Side-chain substitutions in a minibinder against phosphoribosyl-AMP cyclohydrolase

The target was phosphoribosyl-AMP cyclohydrolase, an enzyme of histidine biosynthesis, from an Actinomycetes bacterium.

Target sequence, possibly a single domain: MSGKILMLAWMNEESLAITLATKKATYWSRSRNELWVKGSTSGHFQFIKDVWLDCDGDALVLSVEQIGSACHTGELSCFHQNLLEISE

The site comprised several largely hydrophobic strands, one face of a helix, and polar loops carrying both acidic and basic side chains. The binder was a 90-residue miniprotein with five helices and one strand.

Starting binder sequence: PIFSILEAILERLKNRDEFFVFPRNKSGRDVDFDEVFEEMMDTDDFKEMKEIYETLSSKEAIKKFSELFGISESSASIMFDYLRRVLEKR

Co-folded model of the target and the binder:
């Protein structure tokens, strides 16, 4: 089990229920008062693999498989940092 | 199944109406912050976190996150480490 935290987000009961039912991370937008499925616009879904409770019981840690897009250079993998480091 | 898992999680979260979530990539691969930010729906919360991160010491920011979002300082430290990583572009 490993991985870096991808983002900060909120859930409520409904979004958690949808996340568990669909296996697609679904969050609660406090500012918009609406549910949102991460990746519904971009295709960059977060598929749930494991659910962990923080030791203090005040937050969830979700192990997900983050589906990413090709880099904006048009390649299927992201070489963005390498290109910036090499070229001027 | 799903409902019993849901109820168990909510009970352990003390039936909070809203709770923080830290999604992490199982593969360990980092992702581009700009990509993640474009799909974030709670930009107001993120702007407040960013301001706190930029204006307070790490210890004070962690305490402020804990108070503001009602989370433990250990969870707030995770939040701080995330903000440092993405805002400092390391």
């Amino acid at each position: 089990m490993s991985g870096k935290i991808l983002m900060l987000a909120w859930m409520n009961e409904e979004s958690l229920a949808i996340t568990l039912a669909t296996k697609k991370a679904t969050y609660w937008s406090r500012s918009r008062n609406e549910l949102w499925v991460k990746g519904s616009t971009s295709g960059h879904f977060q598929f749930i693999k494991d659910v962990w409770l923080d030791c203090d019981g005040d937050a969830l840690v979700l192990s997900v498989e983050q589906i990413g897009s090709a880099c904006h250079t048009g390649e299927l993998s992201c070489f963005h940092q390498n290109l910036l480091e090499i070229s001027e | 199944p799903i409902f019993s898992i849901l109820e168990a999680i909510l009970e352990r979260l003390k039936n909070r109406d809203e709770f923080f979530v830290f999604p992490r990539n199982k593969s360990g691969r980092d992702v581009d912050f700009d990509e993640v930010f474009e799909e974030m729906m709670d930009t107001d919360d993120f702007k407040e976190m960013k301001e706190i991160y930029e204006t307070l010491s790490s210890k004070e920011a962690i305490k402020k996150f804990s108070e503001l979002f009602g989370i433990s300082e250990s969870s707030a430290s995770i939040m701080f480490d995330y903000l440092r990583r993405v805002l400092e572009k390391r």

All structures and effects on binding described here were computed, and none was tested experimentally.

The first step changed binder Leu10 to Asn, Glu35 to Arg, Glu39 to Arg and Phe69 to Lys, and predicted affinity decreased sharply from that of the starting design. Originally, Glu39 formed a salt bridge with target Lys38, Glu35 hydrogen-bonded to target His44, and Leu10 and Phe69 rested against target Leu16 and Trp10, respectively. The variant could not be placed reliably, but reversing charge beside a lysine while removing nonpolar surface was a plausible cause.

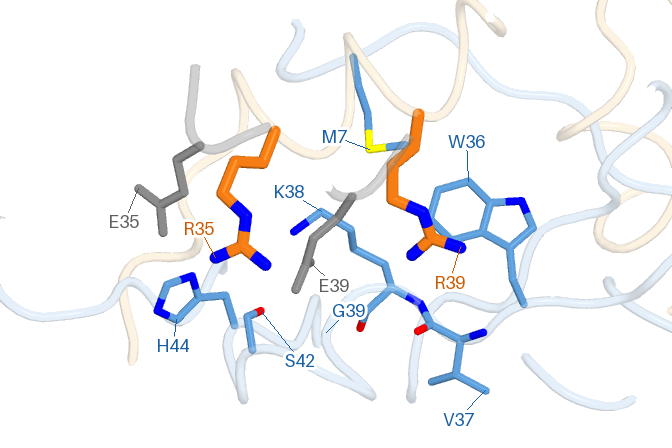
Binder Glu39 to Arg and Glu35 to Arg are overlaid on the earlier pose, with old side chains in gray, new ones in orange and target residues, including Lys38, Ser42 and His44, in blue. Dashes in these pictures mark polar contacts in a single prediction; a bond that most other predictions lack is treated as absent in the text.

Binder Val21 to Phe, Val31 to Ala, Met41 to Thr and Asp45 to Met were together predicted to be very damaging, and again gave no dependable model of the complex. Val21 had paired its backbone with target Ala9 and fitted its side chain among target Met11, Tyr27, Leu60 and Leu62, where a ring may have lacked room. Methionine also could not reproduce the salt bridge from Asp45 to target Arg30.

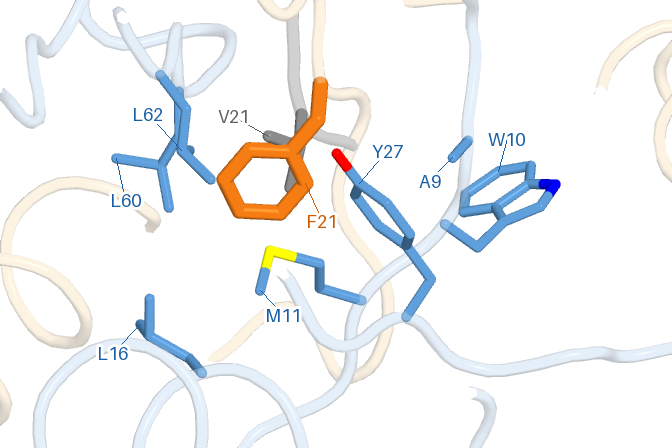
Binder Val21 to Phe is shown with target Met11, Tyr27, Leu60 and Leu62.

With binder Phe20 to Leu, Pro23 to Val, Asp44 to Glu and Phe69 to Tyr, predicted affinity increased, and this variant became the best design so far. Unlike proline, valine has a backbone NH to donate, and Val23 added a backbone hydrogen bond with target Met7 while reaching target Tyr27 and Val64. Leu20 kept the backbone pairing with target Leu60, Glu44 settled against target Ser31, and Tyr69 stayed on target Trp10. Better strand pairing was a likely contributor, although no substitution was tested alone.

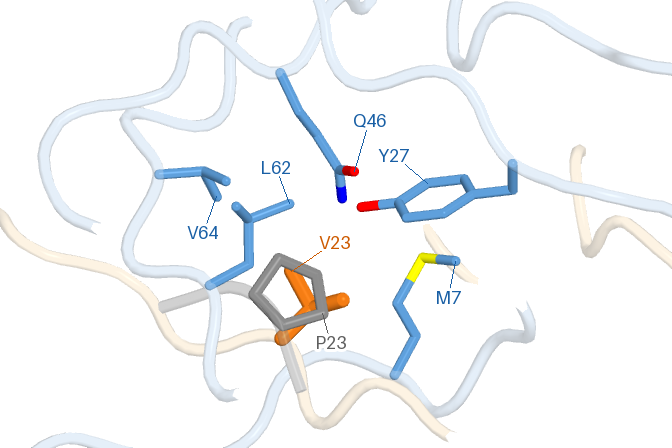
Binder Pro23 to Val is shown with target Met7, Tyr27 and Val64.

The next step combined binder Ile2 to Pro, Phe22 to Leu, Met41 to Leu and Asp45 to Leu. The modelled interaction got weaker, and the set was dropped. Pro2 gave up contact with target Leu20 and Ala21, and Leu41 with target Trp36. Leu22 preserved the strand pairing but exchanged target Met1 and Ala59 for Val61. Leu45 found nonpolar neighbours at the expense of a hydrogen bond to target Trp10 and the salt bridge to target Arg30.

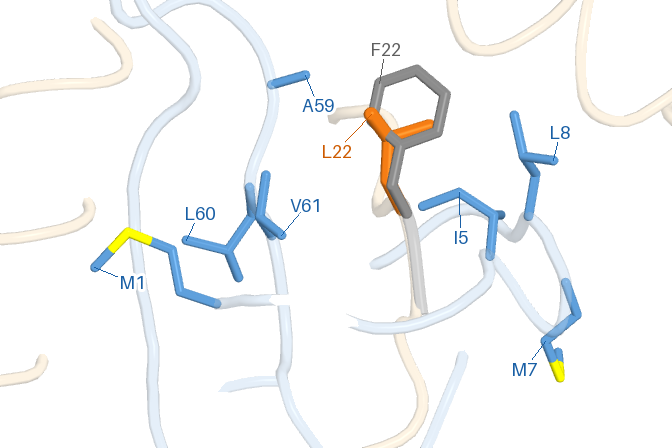
Binder Phe22 to Leu is shown with target Met1, Leu8, Ala59 and Val61.

A variant carrying Glu18 to Gln, Phe22 to Tyr, Asp42 to Gln and Ile78 to Met underperformed in silico. Gln18 lost the salt bridge to target Arg30 and the hydrogen bond to target Trp28, Gln42 lost the bonds to target Ser29 through Ser31, and Met78 made no lasting contact. Tyr22 remained well packed, so removing negative charge around target Arg30 seemed the likelier cause.

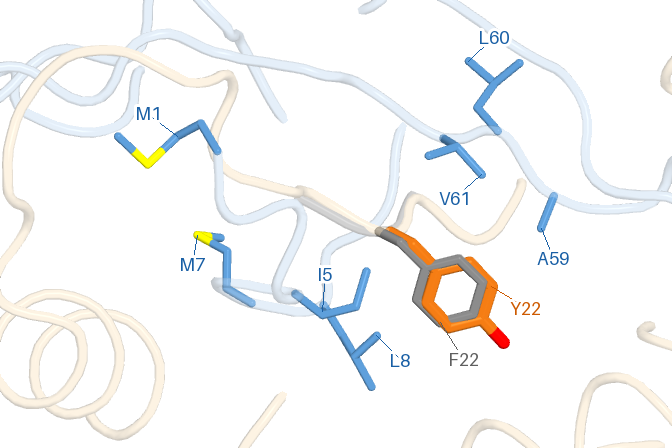
Binder Phe22 to Tyr is shown with target Ile5, Leu8, Ala59 and Val61.

Binder Arg16 to Thr, Asp17 to Glu and Asn25 to Pro were predicted to be advantageous as a set and were carried forward. All three new residues only grazed the target, and the former contacts of Arg16 with target Asp58 and of Asn25 with target Leu6 faded. Binder Lys14, however, gained hydrogen bonds to the backbone of target Asp56 and Gly57, suggesting an indirect benefit through loop shape.

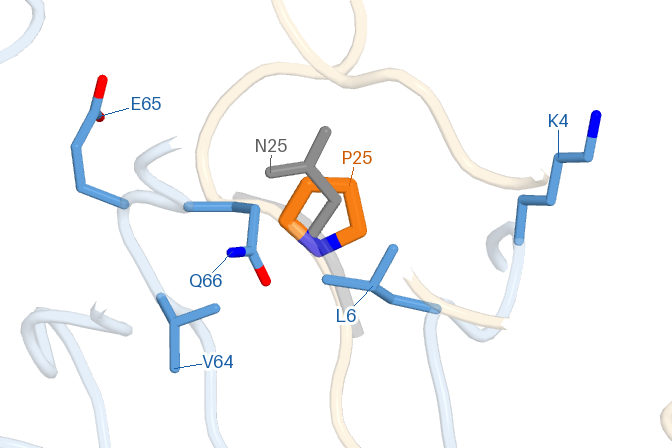
Binder Asn25 to Pro is shown with target Lys4, Leu6 and Val64.

On its own, binder Ile71 to Arg made the modelled interaction much weaker. Isoleucine had lain against target Asp58. Arginine might have been expected to pair with that carboxylate, but it touched target Leu84 instead, and the binder shifted. A nearby opposite charge evidently did not guarantee the geometry for a salt bridge.

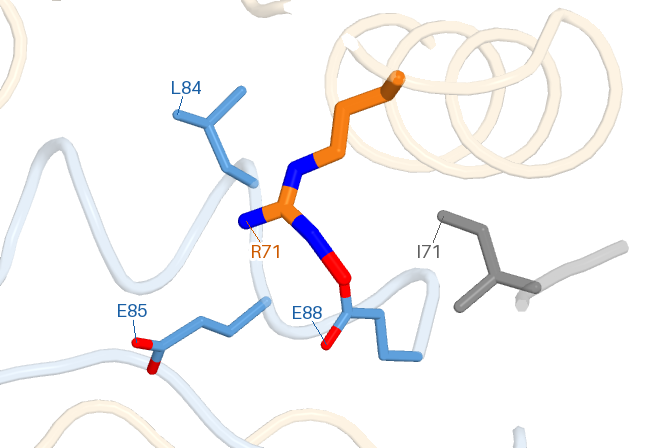
Binder Ile71 to Arg is shown with target Leu84, Glu85 and Glu88, the old binder overlaid on the new pose.

Binder Met40 to Ile, also made alone, increased predicted affinity and joined the best design so far. Both side chains lay against target Met7, so the contacts did not explain the gain. The branched, less flexible isoleucine may have filled the same space with less loss of freedom.

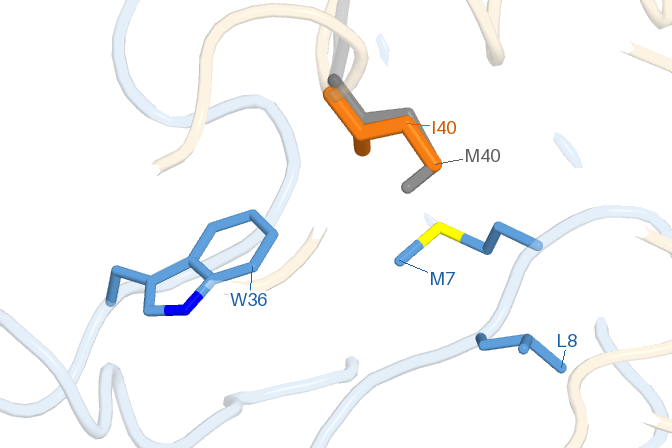
Binder Met40 to Ile is shown with target Met7, Leu8 and Trp36.

Changing binder Glu7 to Lys was predicted to be very harmful. Neither residue touched the target consistently, yet the binder moved and its Lys26 lost a salt bridge with target Asp50. The charge reversal may have acted within the binder or at long range, since direct contacts offered no explanation.

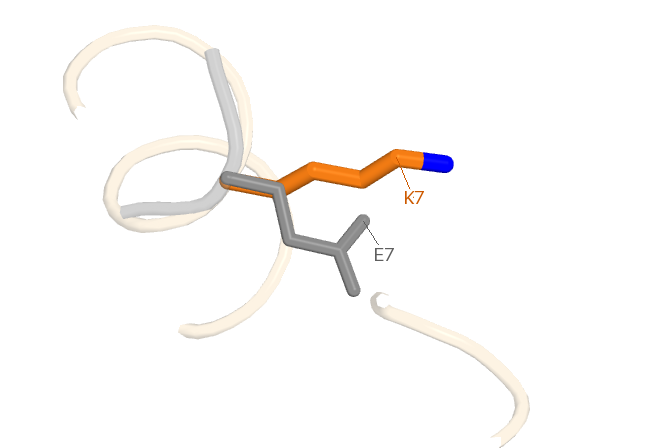
Binder Glu7 to Lys is shown, with no target residue near enough to draw.

After binder Phe19 to Val, Phe33 to Glu, Ile71 to Asn and Arg85 to Trp, predicted affinity decreased steeply. Val19 retained backbone pairing with target Met11 but no longer reached target Asn12 or Leu16. Glu33 lost most of the ring's packing along target Lys4 to Leu6, and Trp85 lost the bond to the backbone of target Ile5. New hydrogen bonds from Asn71 to target Asp58 apparently could not compensate.

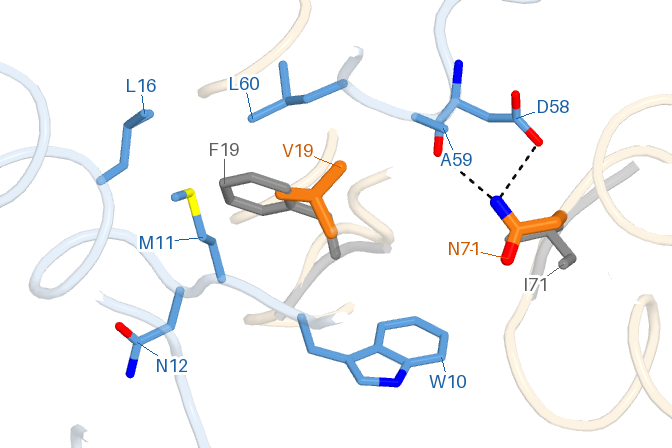
Binder Phe19 to Val and Ile71 to Asn are shown with target Met11, Leu16, Asp58 and Leu60.

Binder Leu6 to Ala, Asp32 to Pro and Arg85 to Tyr together underperformed by a wide margin in silico. Leu6 had covered Leu16, Ala17 and Leu20 on the target helix, a patch that alanine scarcely reached. Tyr85 bonded to target Lys4 in place of Ile5, and position 32 had no persistent partner in either form. Lost hydrophobic burial probably contributed, although proline could also have altered the loop.

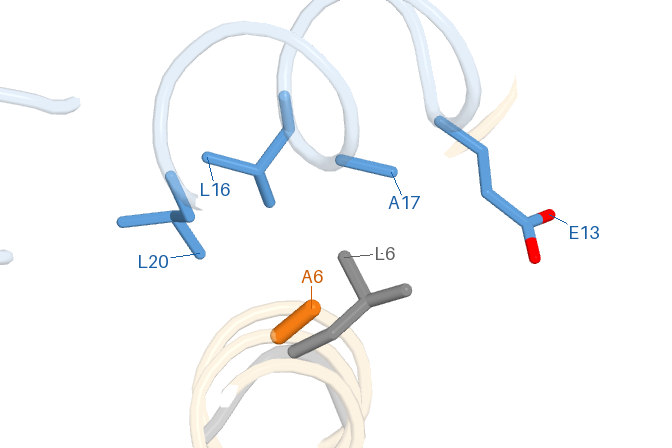
Binder Leu6 to Ala is shown with target Leu16, Ala17 and Leu20.

The following step introduced binder Glu35 to Ala, Ser75 to Asn and Leu83 to Phe, and the modelled interaction got far weaker. Ala35 lost contact with target His44 and Ser69. The binder shifted, leaving Asn75 beside target Trp10 and Arg30, whereas serine had bonded to target Asp54 and Asp58. Position 83 had no regular target contact before or after, so any effect there was presumably indirect.

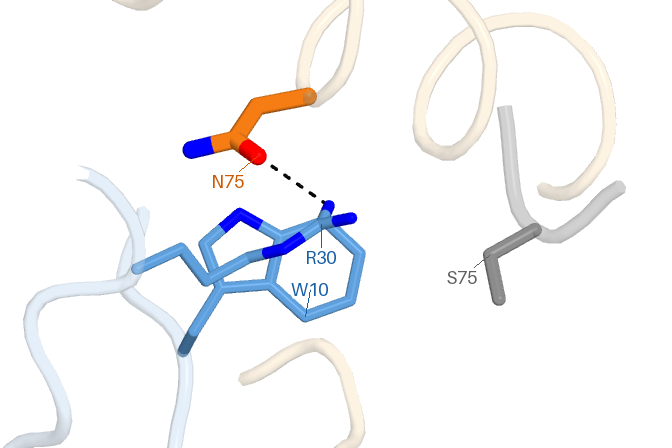
Binder Ser75 to Asn is shown with target Trp10 and Arg30, the old binder overlaid on the new pose.

Binder Val21 to Trp, Val36 to Tyr, Glu44 to Phe and Arg85 to His were predicted to be severely damaging in combination, and no trustworthy bound arrangement emerged. Val21 had nestled among target Met11, Leu60 and Leu62, and Val36 against target Leu6, Met7 and Gln66. Crowding by large rings would fit both this result and the earlier one with Phe21, though neither variant isolated that position.

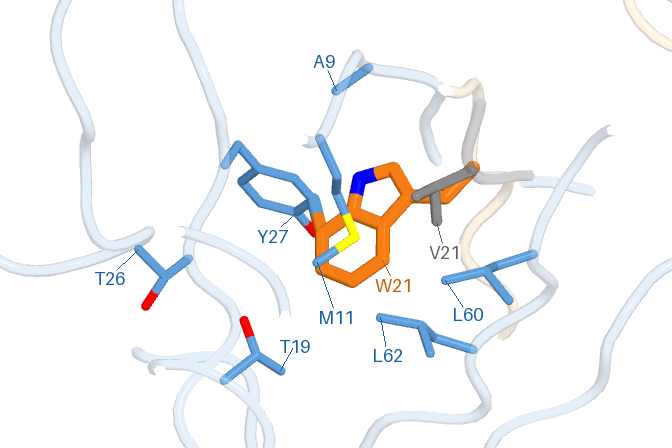
Binder Val21 to Trp is shown with target Met11, Tyr27, Leu60 and Leu62.

With binder Asp30 to Glu, Glu44 to Asp, Ser75 to Asn and Tyr82 to Asp, predicted affinity decreased greatly. This time Asn75 kept the bonds to target Asp54 and Asp58, while Asp44 bonded to target Ser31 and position 30 remained unengaged. The clearest loss was at Tyr82, which had lain along target Ile5 through Leu8 and hydrogen-bonded to the backbone of target Leu6. The short, charged aspartate touched only Ile5 of this hydrophobic strand.

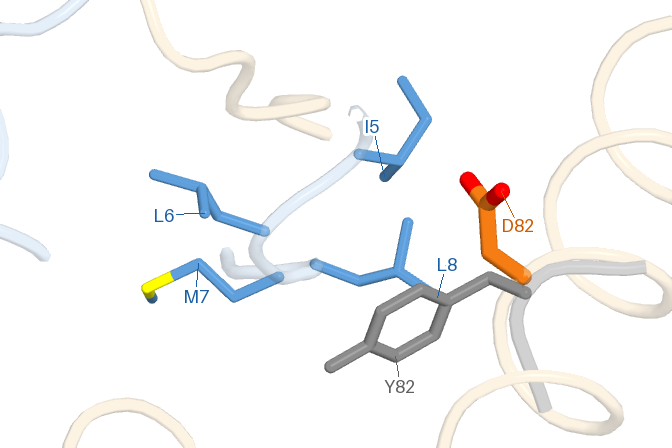
Binder Tyr82 to Asp is shown with target Ile5, Leu6, Met7 and Leu8.

Binder Leu13 to Ser, Glu18 to Arg, Met49 to Ser and Gly70 to Lys left the modelled interaction much weaker. Arg18 placed a positive charge beside target Arg30, probably turning attraction into repulsion. The serines gave up nonpolar contacts, position 13 with target Leu53 and Leu60 and position 49 with target Leu8, although Ser13 bonded to the backbone of target Gly57. Lys70 merely brushed the target's acidic loop.

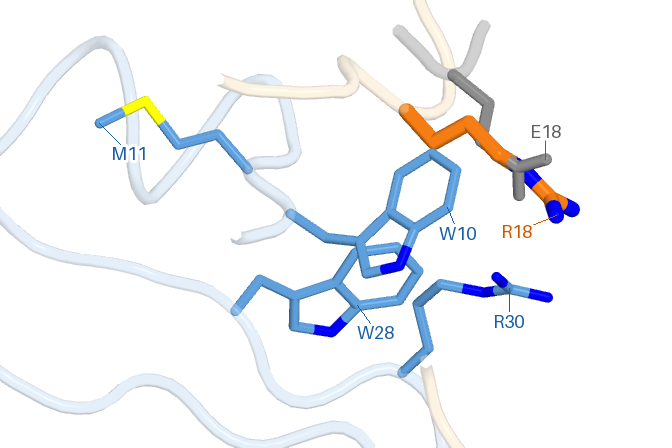
Binder Glu18 to Arg is shown with target Trp10, Trp28 and Arg30, the old binder overlaid on the new pose.

A variant with Arg12 to Tyr, Glu39 to Asp and Tyr82 to Val strongly underperformed in silico. Tyr12 stayed on target Leu53. The shorter Asp39 kept the salt bridge to target Lys38 but lost hydrogen bonds to target Ser42 and His44. Val82 touched target Ile5 and Leu8 without the tyrosine's backbone bond or wider coverage, suggesting that reach mattered as well as charge or hydrophobicity.

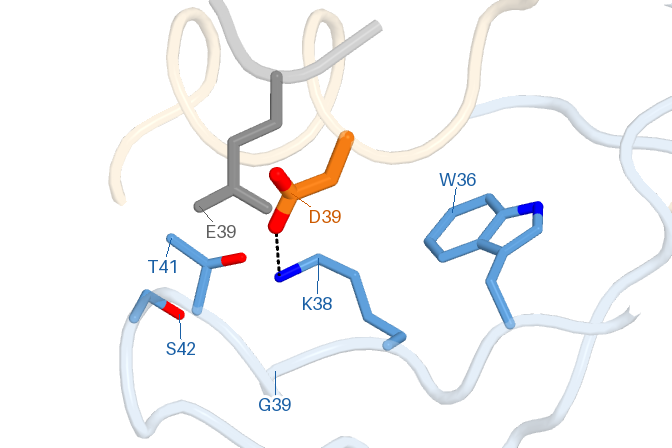
Binder Glu39 to Asp is shown with target Trp36, Lys38 and Ser42, the old binder overlaid on the new pose.

Binder Leu6 to Met, Ile71 to Arg, Ser72 to Asn and Tyr82 to Met were jointly predicted to be highly harmful. Met6 preserved the contacts with the target helix, but Arg71 and Asn72 let go of the target loop bearing Asp56 and Asp58, and Met82 moved to target Ala17 and Ala21. The binder shifted, as it had with Arg71 alone, so that substitution may have been enough to cause the decline.

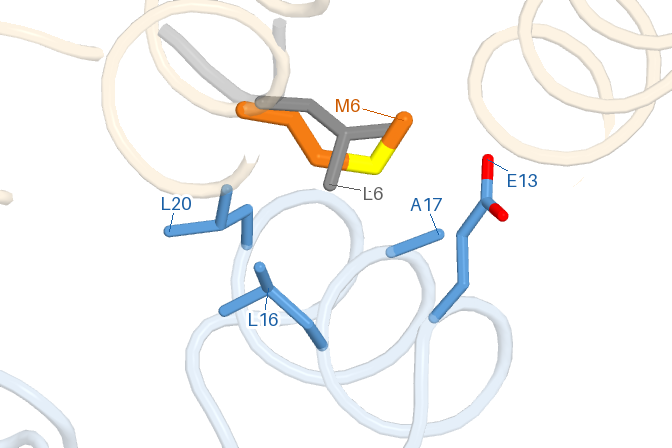
Binder Leu6 to Met is shown with target Leu16, Ala17 and Leu20.

The best design overall carried Arg16 to Thr, Asp17 to Glu, Phe20 to Leu, Pro23 to Val, Asn25 to Pro, Met40 to Ile, Asp44 to Glu and Phe69 to Tyr. It far outperformed the starting design in silico, and its interface was modelled with confidence.

Final binder sequence: PIFSILEAILERLKNTEEFLVFVRPKSGRDVDFDEVFEEIMDTEDFKEMKEIYETLSSKEAIKKFSELYGISESSASIMFDYLRRVLEKR

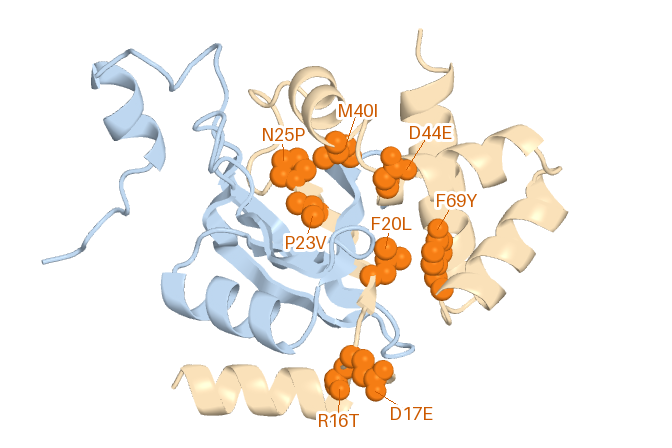
The final complex is shown with the target in pale blue, the binder in pale orange and side chains that differ from the start as orange spheres.

The predictions favored a binder whose strand, from Phe19 to Arg24, paired its backbone with target strands on both sides, with aromatic rings at positions 19 and 22 and compact valines at 21 and 23. Around this strand they favored nonpolar binder side chains large enough to reach the target: Leu6 on its helix, and Leu13, Phe33, Ile40 and Met49 on its strands, where Tyr82 supplied both packing and a hydrogen bond. The preferred polar contacts placed binder Glu18 and Asp45 near target Arg30, binder Glu39 at target Lys38, and binder Ser72 and Ser75 against the target's aspartates.

The predictions disfavored large rings at binder position 21, shortened hydrophobic side chains, positive charge facing target Arg30 or Lys38, arginine at binder position 71 and lysine at position 7. Only those last two penalties and the benefit of Ile40 rested on single substitutions; the other preferences were inferred from combined changes and modelled contacts.